The target is the HTH-type transcriptional regulator LeuO from Pseudomonadota.

Target sequence: MKSLQTLDLNLLKAFSVLMDERNVSKAAERLAITQPAMSGVLTRLRDSFDDPLFVQVQRGVVPTNQALELAPQVKKC

Starting antibody Fv, with heavy (HC) and light (LC) chains each numbered sequentially: VH: QVQLVQSGAEVKKPGASVKVSCKASGYTFTDNSINWVRQAPGQGLEWMGEIIPYYGTAYYDEKFQGRVTMTRDTSISTAYMELSRLRSDDTAVYYCARPDDWDDDGFAYWGQGTTVTVSS VL: DIQMTQSPSFLSASVGDRVTITCRASQSISNELAWYQQKPEKAPKRLIYKASTLQSGVPSRFSGSGSGTEFTLTISSLQPEDFATYYCQQLHSYPLTFGQGTKLEIK

A model of the two together, with the target as the first chain:
Amino acid sequence: MKSLQTLDLNLLKAFSVLMDERNVSKAAERLAITQPAMSGVLTRLRDSFDDPLFVQVQRGVVPTNQALELAPQVKKC
Amino acid sequence: QVQLVQSGAEVKKPGASVKVSCKASGYTFTDNSINWVRQAPGQGLEWMGEIIPYYGTAYYDEKFQGRVTMTRDTSISTAYMELSRLRSDDTAVYYCARPDDWDDDGFAYWGQGTTVTVSS
Amino acid sequence: DIQMTQSPSFLSASVGDRVTITCRASQSISNELAWYQQKPEKAPKRLIYKASTLQSGVPSRFSGSGSGTEFTLTISSLQPEDFATYYCQQLHSYPLTFGQGTKLEIK
């Protein structure tokens, strides 16, 4: 698992926006990127943390325990 | 290559319980919810509930009034739906289903269905 | 609970016809609606999601429209393989209710 210090800041911003929105489409809109691009960002985040970070339900996404623990650290960046 | 493979047909008597399994493959089981839908003979589709395998938590349609329990075993990528105190009007095909990744509404992937017959 | 009402319940049509099926929600569901096709003894197949987005691999003769409370599924030129039962489903709030279905048969 990579430390926060070695991750692309654009990935960390996308993570924080998705924590706020809990919805991939809304997060993509807020970041001004396409939804396929947002899905690609999430794939890179998952590889970086070796964790799903967000699980899909019909009403959007639910963060994993690791995502909940990570969120305050990411906001300090 | 997403697949949902369900357990075989069941014949039960009124008052018994049935537990249907749904084995997932082709994706990471804990990334997506699993939904259960049933269809009585000659009738429409009826949503029963949704389980979140990562947490093991579920939300049920109130009409099943504490008769349904949805569980999973993450070690074998399998979801379960148990319906208790069976009645003859519980005779139906039971499906598991899940959405596609990220931005889809509804269920892109379905199991083959499990026929449950409740008869005296 | 949000009630979904389909019309007609039964439809008889010929190959080549334009067919329209309507789904009405008891309250606004924005665009959070899916359409399914089901053939006998098979699981449903999703055709349309978010009211108007065509599932990959579904023929372009299928289209969806609507928002709020009224939605339509249109088949522009009916083919022999399109005779099936069609369902709408709202994904706006739990429980995730289906319409009662529309059976489409050959005339």

Every structure and every effect on binding described here is a computational prediction, not an experimental measurement.

The first design carries LC p.Leu96Gln in CDR-L3 and ranks about level with the starting Fv, which remains the baseline. Leucine and glutamine both rest against target Gln58, so this contact seems to tolerate a polar side chain without benefiting from it.

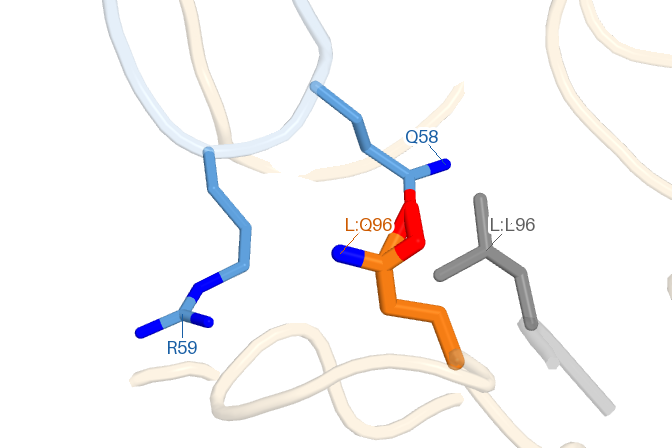
LC p.Leu96Gln is shown with the old side chain in gray, the new one in orange, and target Gln58 and Arg59 in blue. Dashes in these pictures mark polar contacts in a single prediction; some don't hold up in repeat predictions, and the text doesn't count them.

With HC p.Tyr55Val in CDR-H2, the design ranks far lower. The tyrosine lies against target Val62 and hydrogen-bonds to the backbone of target Pro63. The valine design yields no reliable model of the complex, but a short side chain without a hydroxyl is unlikely to do both jobs.

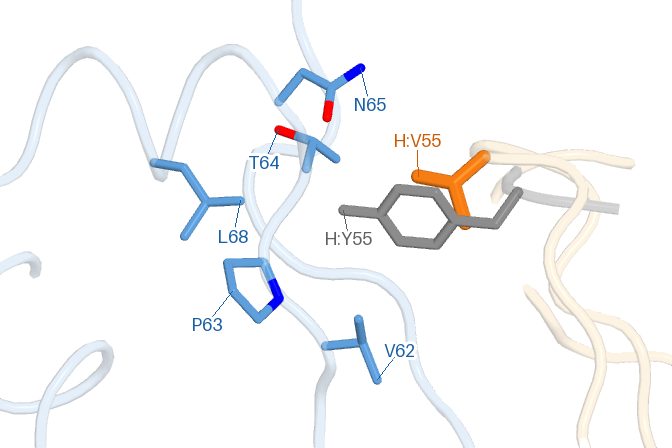
The site of HC p.Tyr55Val is shown with target Val62, Pro63 and Thr64.

HC p.Asn32Ile, in CDR-H1, ranks far higher and becomes the baseline. Asparagine only grazes target Gln56, whereas isoleucine settles against it. Glutamine has methylene groups beneath its polar tip, and a branched hydrocarbon may fit that surface better than a small amide does.

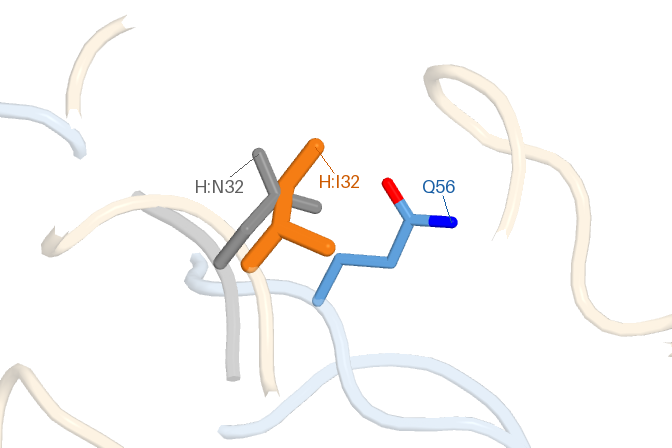
HC p.Asn32Ile appears beside target Gln56.

HC p.Pro99Leu in CDR-H3 leaves the ranking essentially unchanged. Proline scarcely reaches target Gln56 and Gln58, while leucine presses against both and against target Val57. However, HC Phe107 loses its contact with target Gln58, so the gain and the loss may cancel. Proline stays.

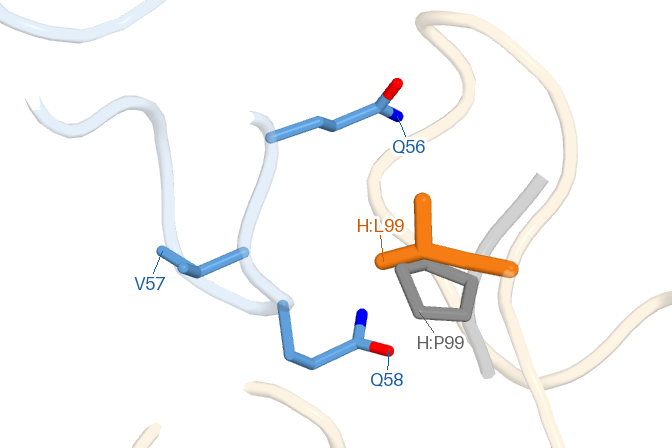
HC p.Pro99Leu is drawn with target Gln56, Val57 and Gln58.

A design with HC p.Trp102Tyr, also in CDR-H3, ranks far lower. Tryptophan nestles among target Val24, Ser39, Leu42, Arg46, Gln56 and Val61, and its backbone hydrogen-bonds to target Gln35 and Gln56. Tyrosine keeps only the bond to target Gln35 and the packing with target Ser39, and HC Tyr55 loses contact with target Val62. The smaller, more polar ring apparently cannot fill this partly hydrophobic pocket.

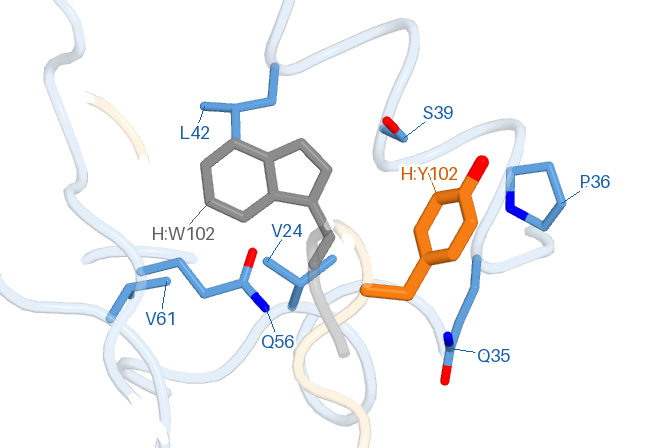
HC p.Trp102Tyr is shown among target Val24, Gln35, Ser39, Leu42, Gln56 and Val61.

Combining HC p.Trp102Leu with LC p.Ser93Tyr gives a design that ranks far lower. Its placement on the target is too uncertain to assign contacts. In the baseline, LC Ser93 of CDR-L3 merely brushes target Arg59, so losing the extensively packed tryptophan is the likelier cause, although the pair does not separate the effects.

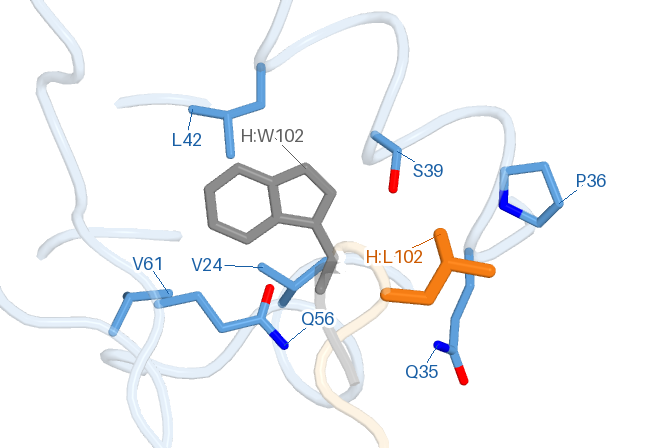
The site of HC p.Trp102Leu appears with target Val24, Ser39, Leu42, Gln56 and Val61.

Together, HC p.Pro99Asn and LC p.Leu91Asn rank higher, and both enter the baseline. HC Asn99, like proline, hardly meets target Gln56 and Gln58. In CDR-L3, LC Asn91 preserves leucine's packing against target Gln58 and adds hydrogen bonds to that residue's side chain and backbone, while its own backbone bonds to target Arg59. LC Tyr94 also gains a hydrogen bond to the backbone of target Arg59. This polar network is a plausible explanation, but this design alone cannot divide the credit.

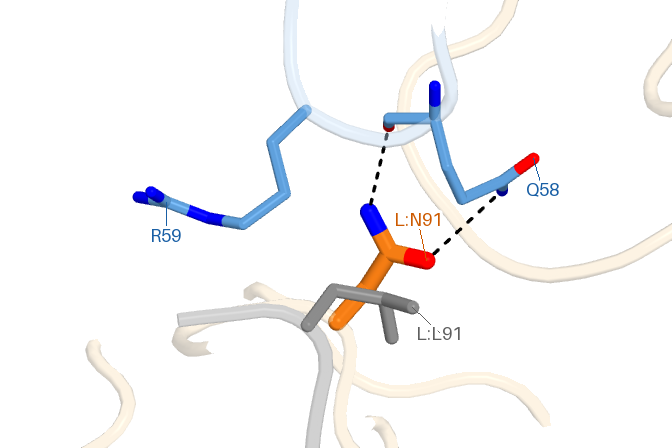
LC p.Leu91Asn is drawn beside target Gln58 and Arg59.

LC p.His92Gly in CDR-L3 ranks about the same as the baseline and is not kept. Both residues hydrogen-bond to target Arg59 through their backbone, which probably explains why removing the side chain matters so little.

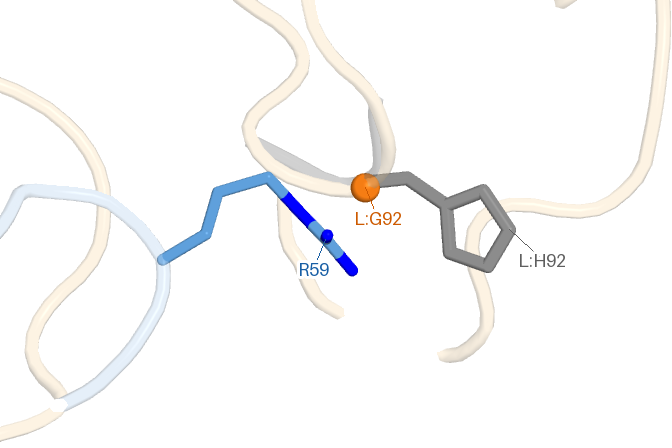
LC p.His92Gly is shown with target Arg59.

The design pairing HC p.Tyr55Leu with LC p.Asn91Gln ranks far lower. LC Gln91 reproduces the asparagine's contacts with target Gln58 and Arg59. HC Leu55, however, only skims target Val62 and cannot supply the hydrogen bond to target Pro63. Elsewhere, the salt bridge from HC Asp31 to target Arg46 disappears, as does the backbone bond from HC Trp102 to target Gln35. The contacts point toward the missing tyrosine, though the longer LC amide may contribute.

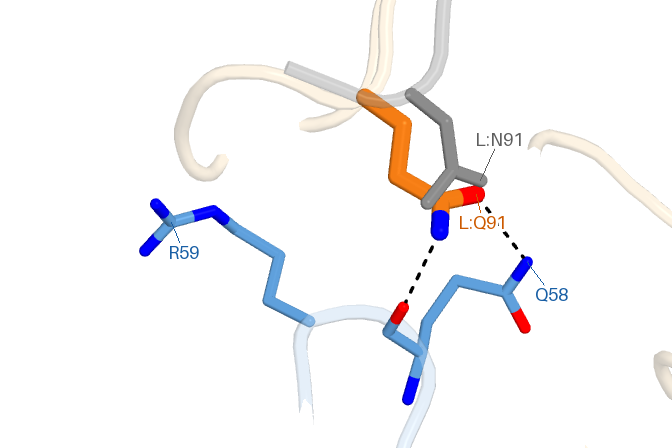
LC p.Asn91Gln appears with target Gln58 and Arg59.

In CDR-H1, HC p.Asp31Ile plus HC p.Ile32Ser ranks far lower. HC Ile31 retains the backbone-to-backbone bond with target Gln56, but trades the salt bridge for packing against target Arg46 and Pro52. HC Ser32 makes only glancing contact with target Val55 and Gln56. HC Trp102 also loses its packing with target Gln56 and Val61, and LC Tyr94 its bond to target Arg59. The lost charge, the lost bulk or both could be responsible.

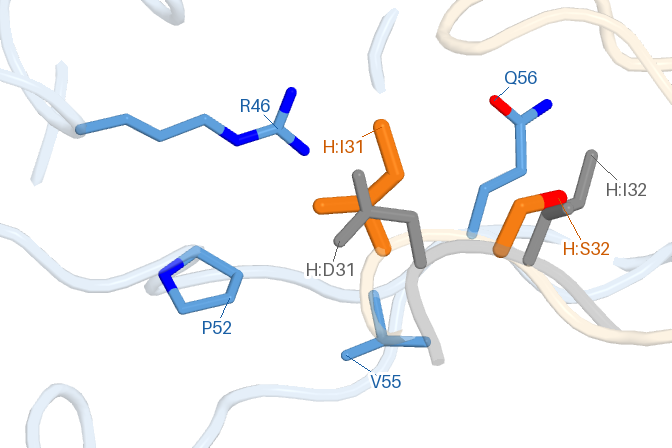
HC p.Asp31Ile and HC p.Ile32Ser are shown with target Arg46, Pro52, Val55 and Gln56.

On the current baseline, HC p.Trp102Tyr ranks lower. The tryptophan's close packing and backbone bonds give way to faint contacts with target Ser25, Gln35, Pro36, Ser39 and Gln56, and the HC Asp31 salt bridge is lost. HC Asn99 now leans on target Gln58, while HC Asp103 contacts target Val24 and bonds to its backbone. These gains may explain why the drop is smaller than before.

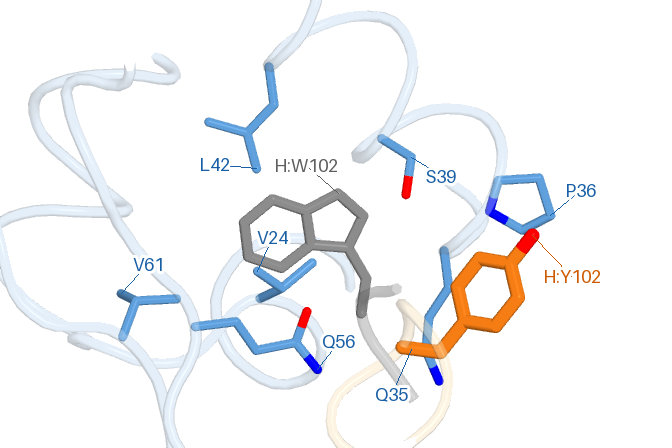
HC p.Trp102Tyr is drawn with target Val24, Gln35, Pro36, Ser39 and Gln56.

Removing a side chain with HC p.Ile32Gly makes the design rank far lower. Glycine leaves target Gln56 almost untouched, HC Ser33 stops packing against target Val57, and LC Tyr94 loses its bond to target Arg59. Besides leaving a gap, glycine may make the loop too flexible to hold its neighbors in place.

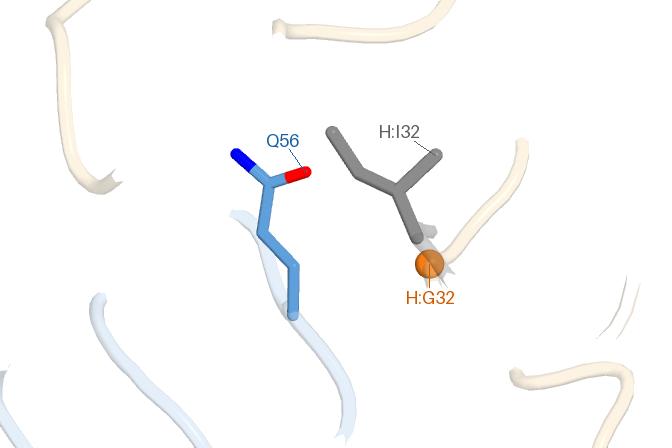
HC p.Ile32Gly is shown next to target Gln56.

The reversion LC p.Asn91Leu ranks lower. Leucine still sits against target Gln58, but this position's hydrogen bonds to target Gln58 and Arg59 vanish, along with the bond from LC Tyr94. Because only one residue changes, the design shows that LC Asn91 contributes in its own right, most likely because an amide can both donate and accept hydrogen bonds.

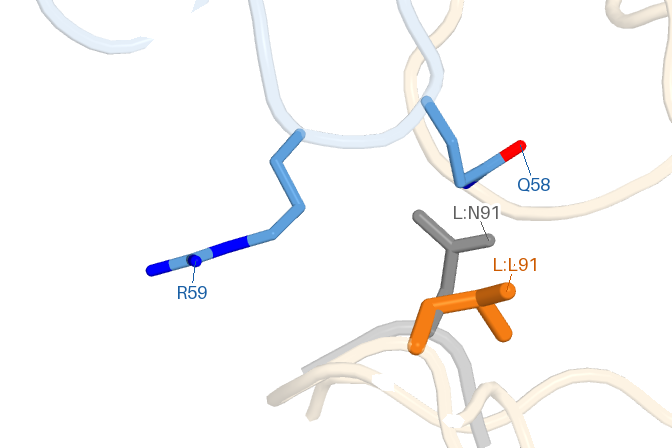
LC p.Asn91Leu appears beside target Gln58 and Arg59.

With HC p.Phe107Met in CDR-H3, the design ranks higher and takes over as the baseline. Methionine makes less contact with target Gln58 than phenylalanine does, and LC Asn91 loses its packing there while keeping its hydrogen bonds. In exchange, HC Asn35 and HC Glu50 close in on target Gln58, with HC Asn35 adding a hydrogen bond. Replacing a rigid ring with a flexible chain may give the glutamine room to meet these polar partners.

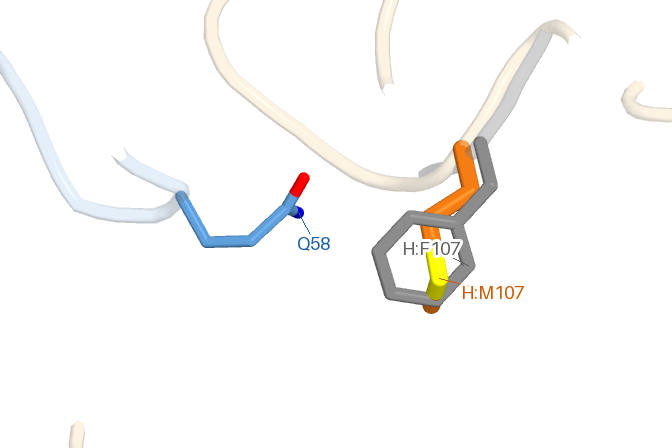
HC p.Phe107Met is drawn with target Gln58.

HC p.Ile32Tyr ranks far lower than this baseline. Tyrosine packs against target Gln56 as isoleucine does, yet HC Asp100 loses its backbone bond to that residue, HC Asp104 its hydrogen bond to target Ser25, and HC Glu50 its packing with target Gln58. The large ring probably disturbs its surroundings. Alongside asparagine, serine and glycine, this suggests that the position needs hydrophobic bulk of moderate size.

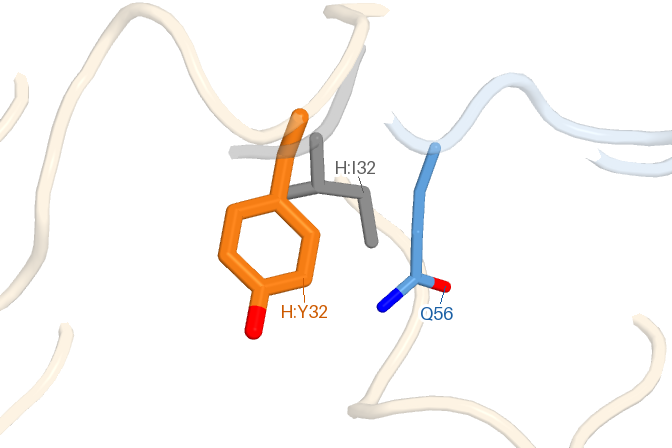
HC p.Ile32Tyr is shown with target Gln56.

A design carrying HC p.Ser33Asp in CDR-H1 and HC p.Asp103Asn in CDR-H3 ranks far lower. HC Asp33 keeps serine's backbone bond with target Gln56 and its packing with target Val57, and adds a hydrogen bond to the backbone of target Gln58. HC residue 103 stays peripheral either way. Meanwhile, target Gln58 loses its bond with HC Asn35 and its packing with HC Glu50, and LC Asn91 no longer bonds to target Arg59. A new carboxylate may upset this network, although neither mutation is tested alone.

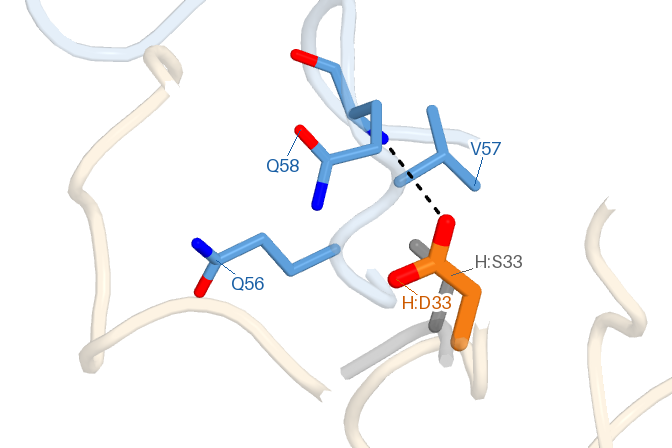
HC p.Ser33Asp appears with target Gln56, Val57 and Gln58.

HC p.Tyr54His in CDR-H2 makes no appreciable difference to the ranking, so tyrosine remains. Either ring lies against target Val55 and Thr64, suggesting that a flat surface suffices here and the hydroxyl is dispensable.

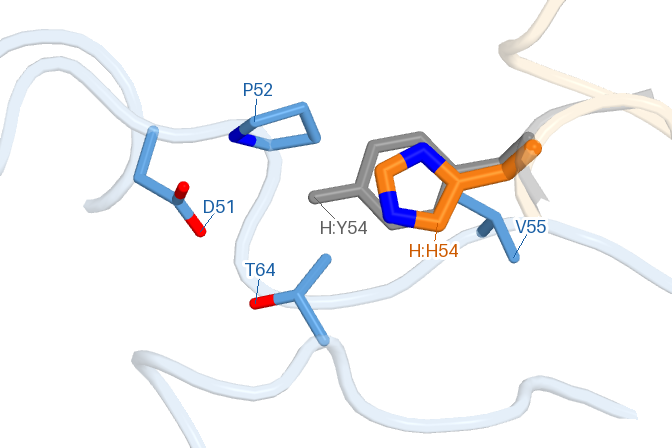
HC p.Tyr54His is drawn with target Asp51, Pro52, Val55 and Thr64.

Restoring proline with HC p.Asn99Pro gives a design that ranks lower, so asparagine is retained. Proline actually sits more snugly against target Gln58, and LC Lys50 gains a hydrogen bond to target Gln35. However, HC Asn35 loses its packing with target Gln58, and HC Asp104 its bond to target Ser25. The direct contacts do not explain the preference. Since leucine's extra packing also brings no gain, asparagine may act through the shape of the loop.

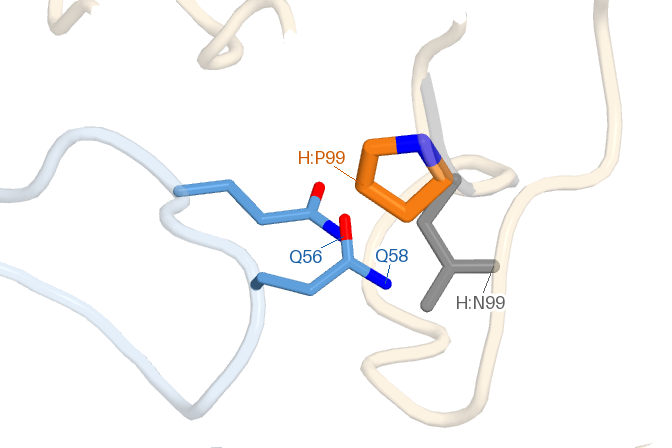
HC p.Asn99Pro is shown beside target Gln56 and Gln58.

The best design overall carries HC p.Asn32Ile, HC p.Pro99Asn, HC p.Phe107Met and LC p.Leu91Asn. It ranks far higher than the starting Fv, and its interface is predicted with confidence.

Final sequence: VH: QVQLVQSGAEVKKPGASVKVSCKASGYTFTDISINWVRQAPGQGLEWMGEIIPYYGTAYYDEKFQGRVTMTRDTSISTAYMELSRLRSDDTAVYYCARNDDWDDDGMAYWGQGTTVTVSS VL: DIQMTQSPSFLSASVGDRVTITCRASQSISNELAWYQQKPEKAPKRLIYKASTLQSGVPSRFSGSGSGTEFTLTISSLQPEDFATYYCQQNHSYPLTFGQGTKLEIK

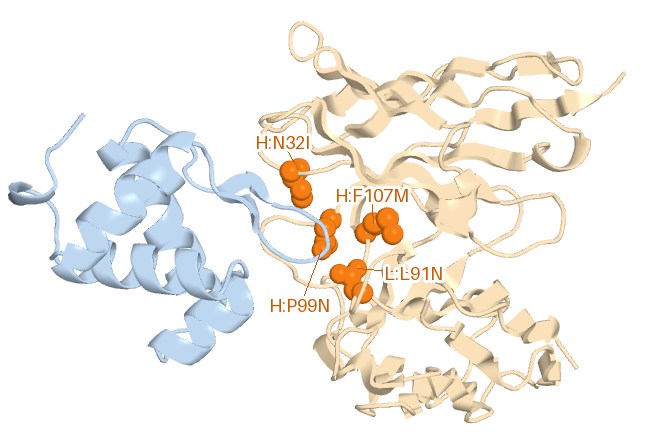
The final complex is shown with LeuO in pale blue, the Fv in pale orange, and the side chains that differ from the start as orange spheres.

The predictions favor a binder that grips target residues Gln56 through Arg59. Target Gln56 takes backbone hydrogen bonds from HC Asp31, Ser33, Asp100 and Trp102, and is best matched by a medium-sized hydrophobic side chain, isoleucine, at HC position 32. Target Gln58 favors polar partners, notably LC Asn91, HC Asn35 and HC Glu50, with HC Met107 and HC Asn99 apparently helping indirectly. CDR-L3 holds target Arg59 largely through hydrogen bonds involving backbone atoms.

Around this stretch, the models favor the large indole of HC Trp102 against target Val24, Leu42 and Val61, and the ring and hydroxyl of HC Tyr55 at target Val62 and Pro63. The HC Asp31 salt bridge to target Arg46 also looks worth preserving, though that residue is never changed alone. HC position 54 and LC positions 92 and 96 tolerate the substitutions tried. For predicted binding, the changes to avoid are shrinking HC Trp102 or HC Tyr55, making HC position 32 tiny, polar or aromatic, replacing the LC Asn91 amide with a hydrocarbon and, more tentatively, adding a negative charge at HC position 33.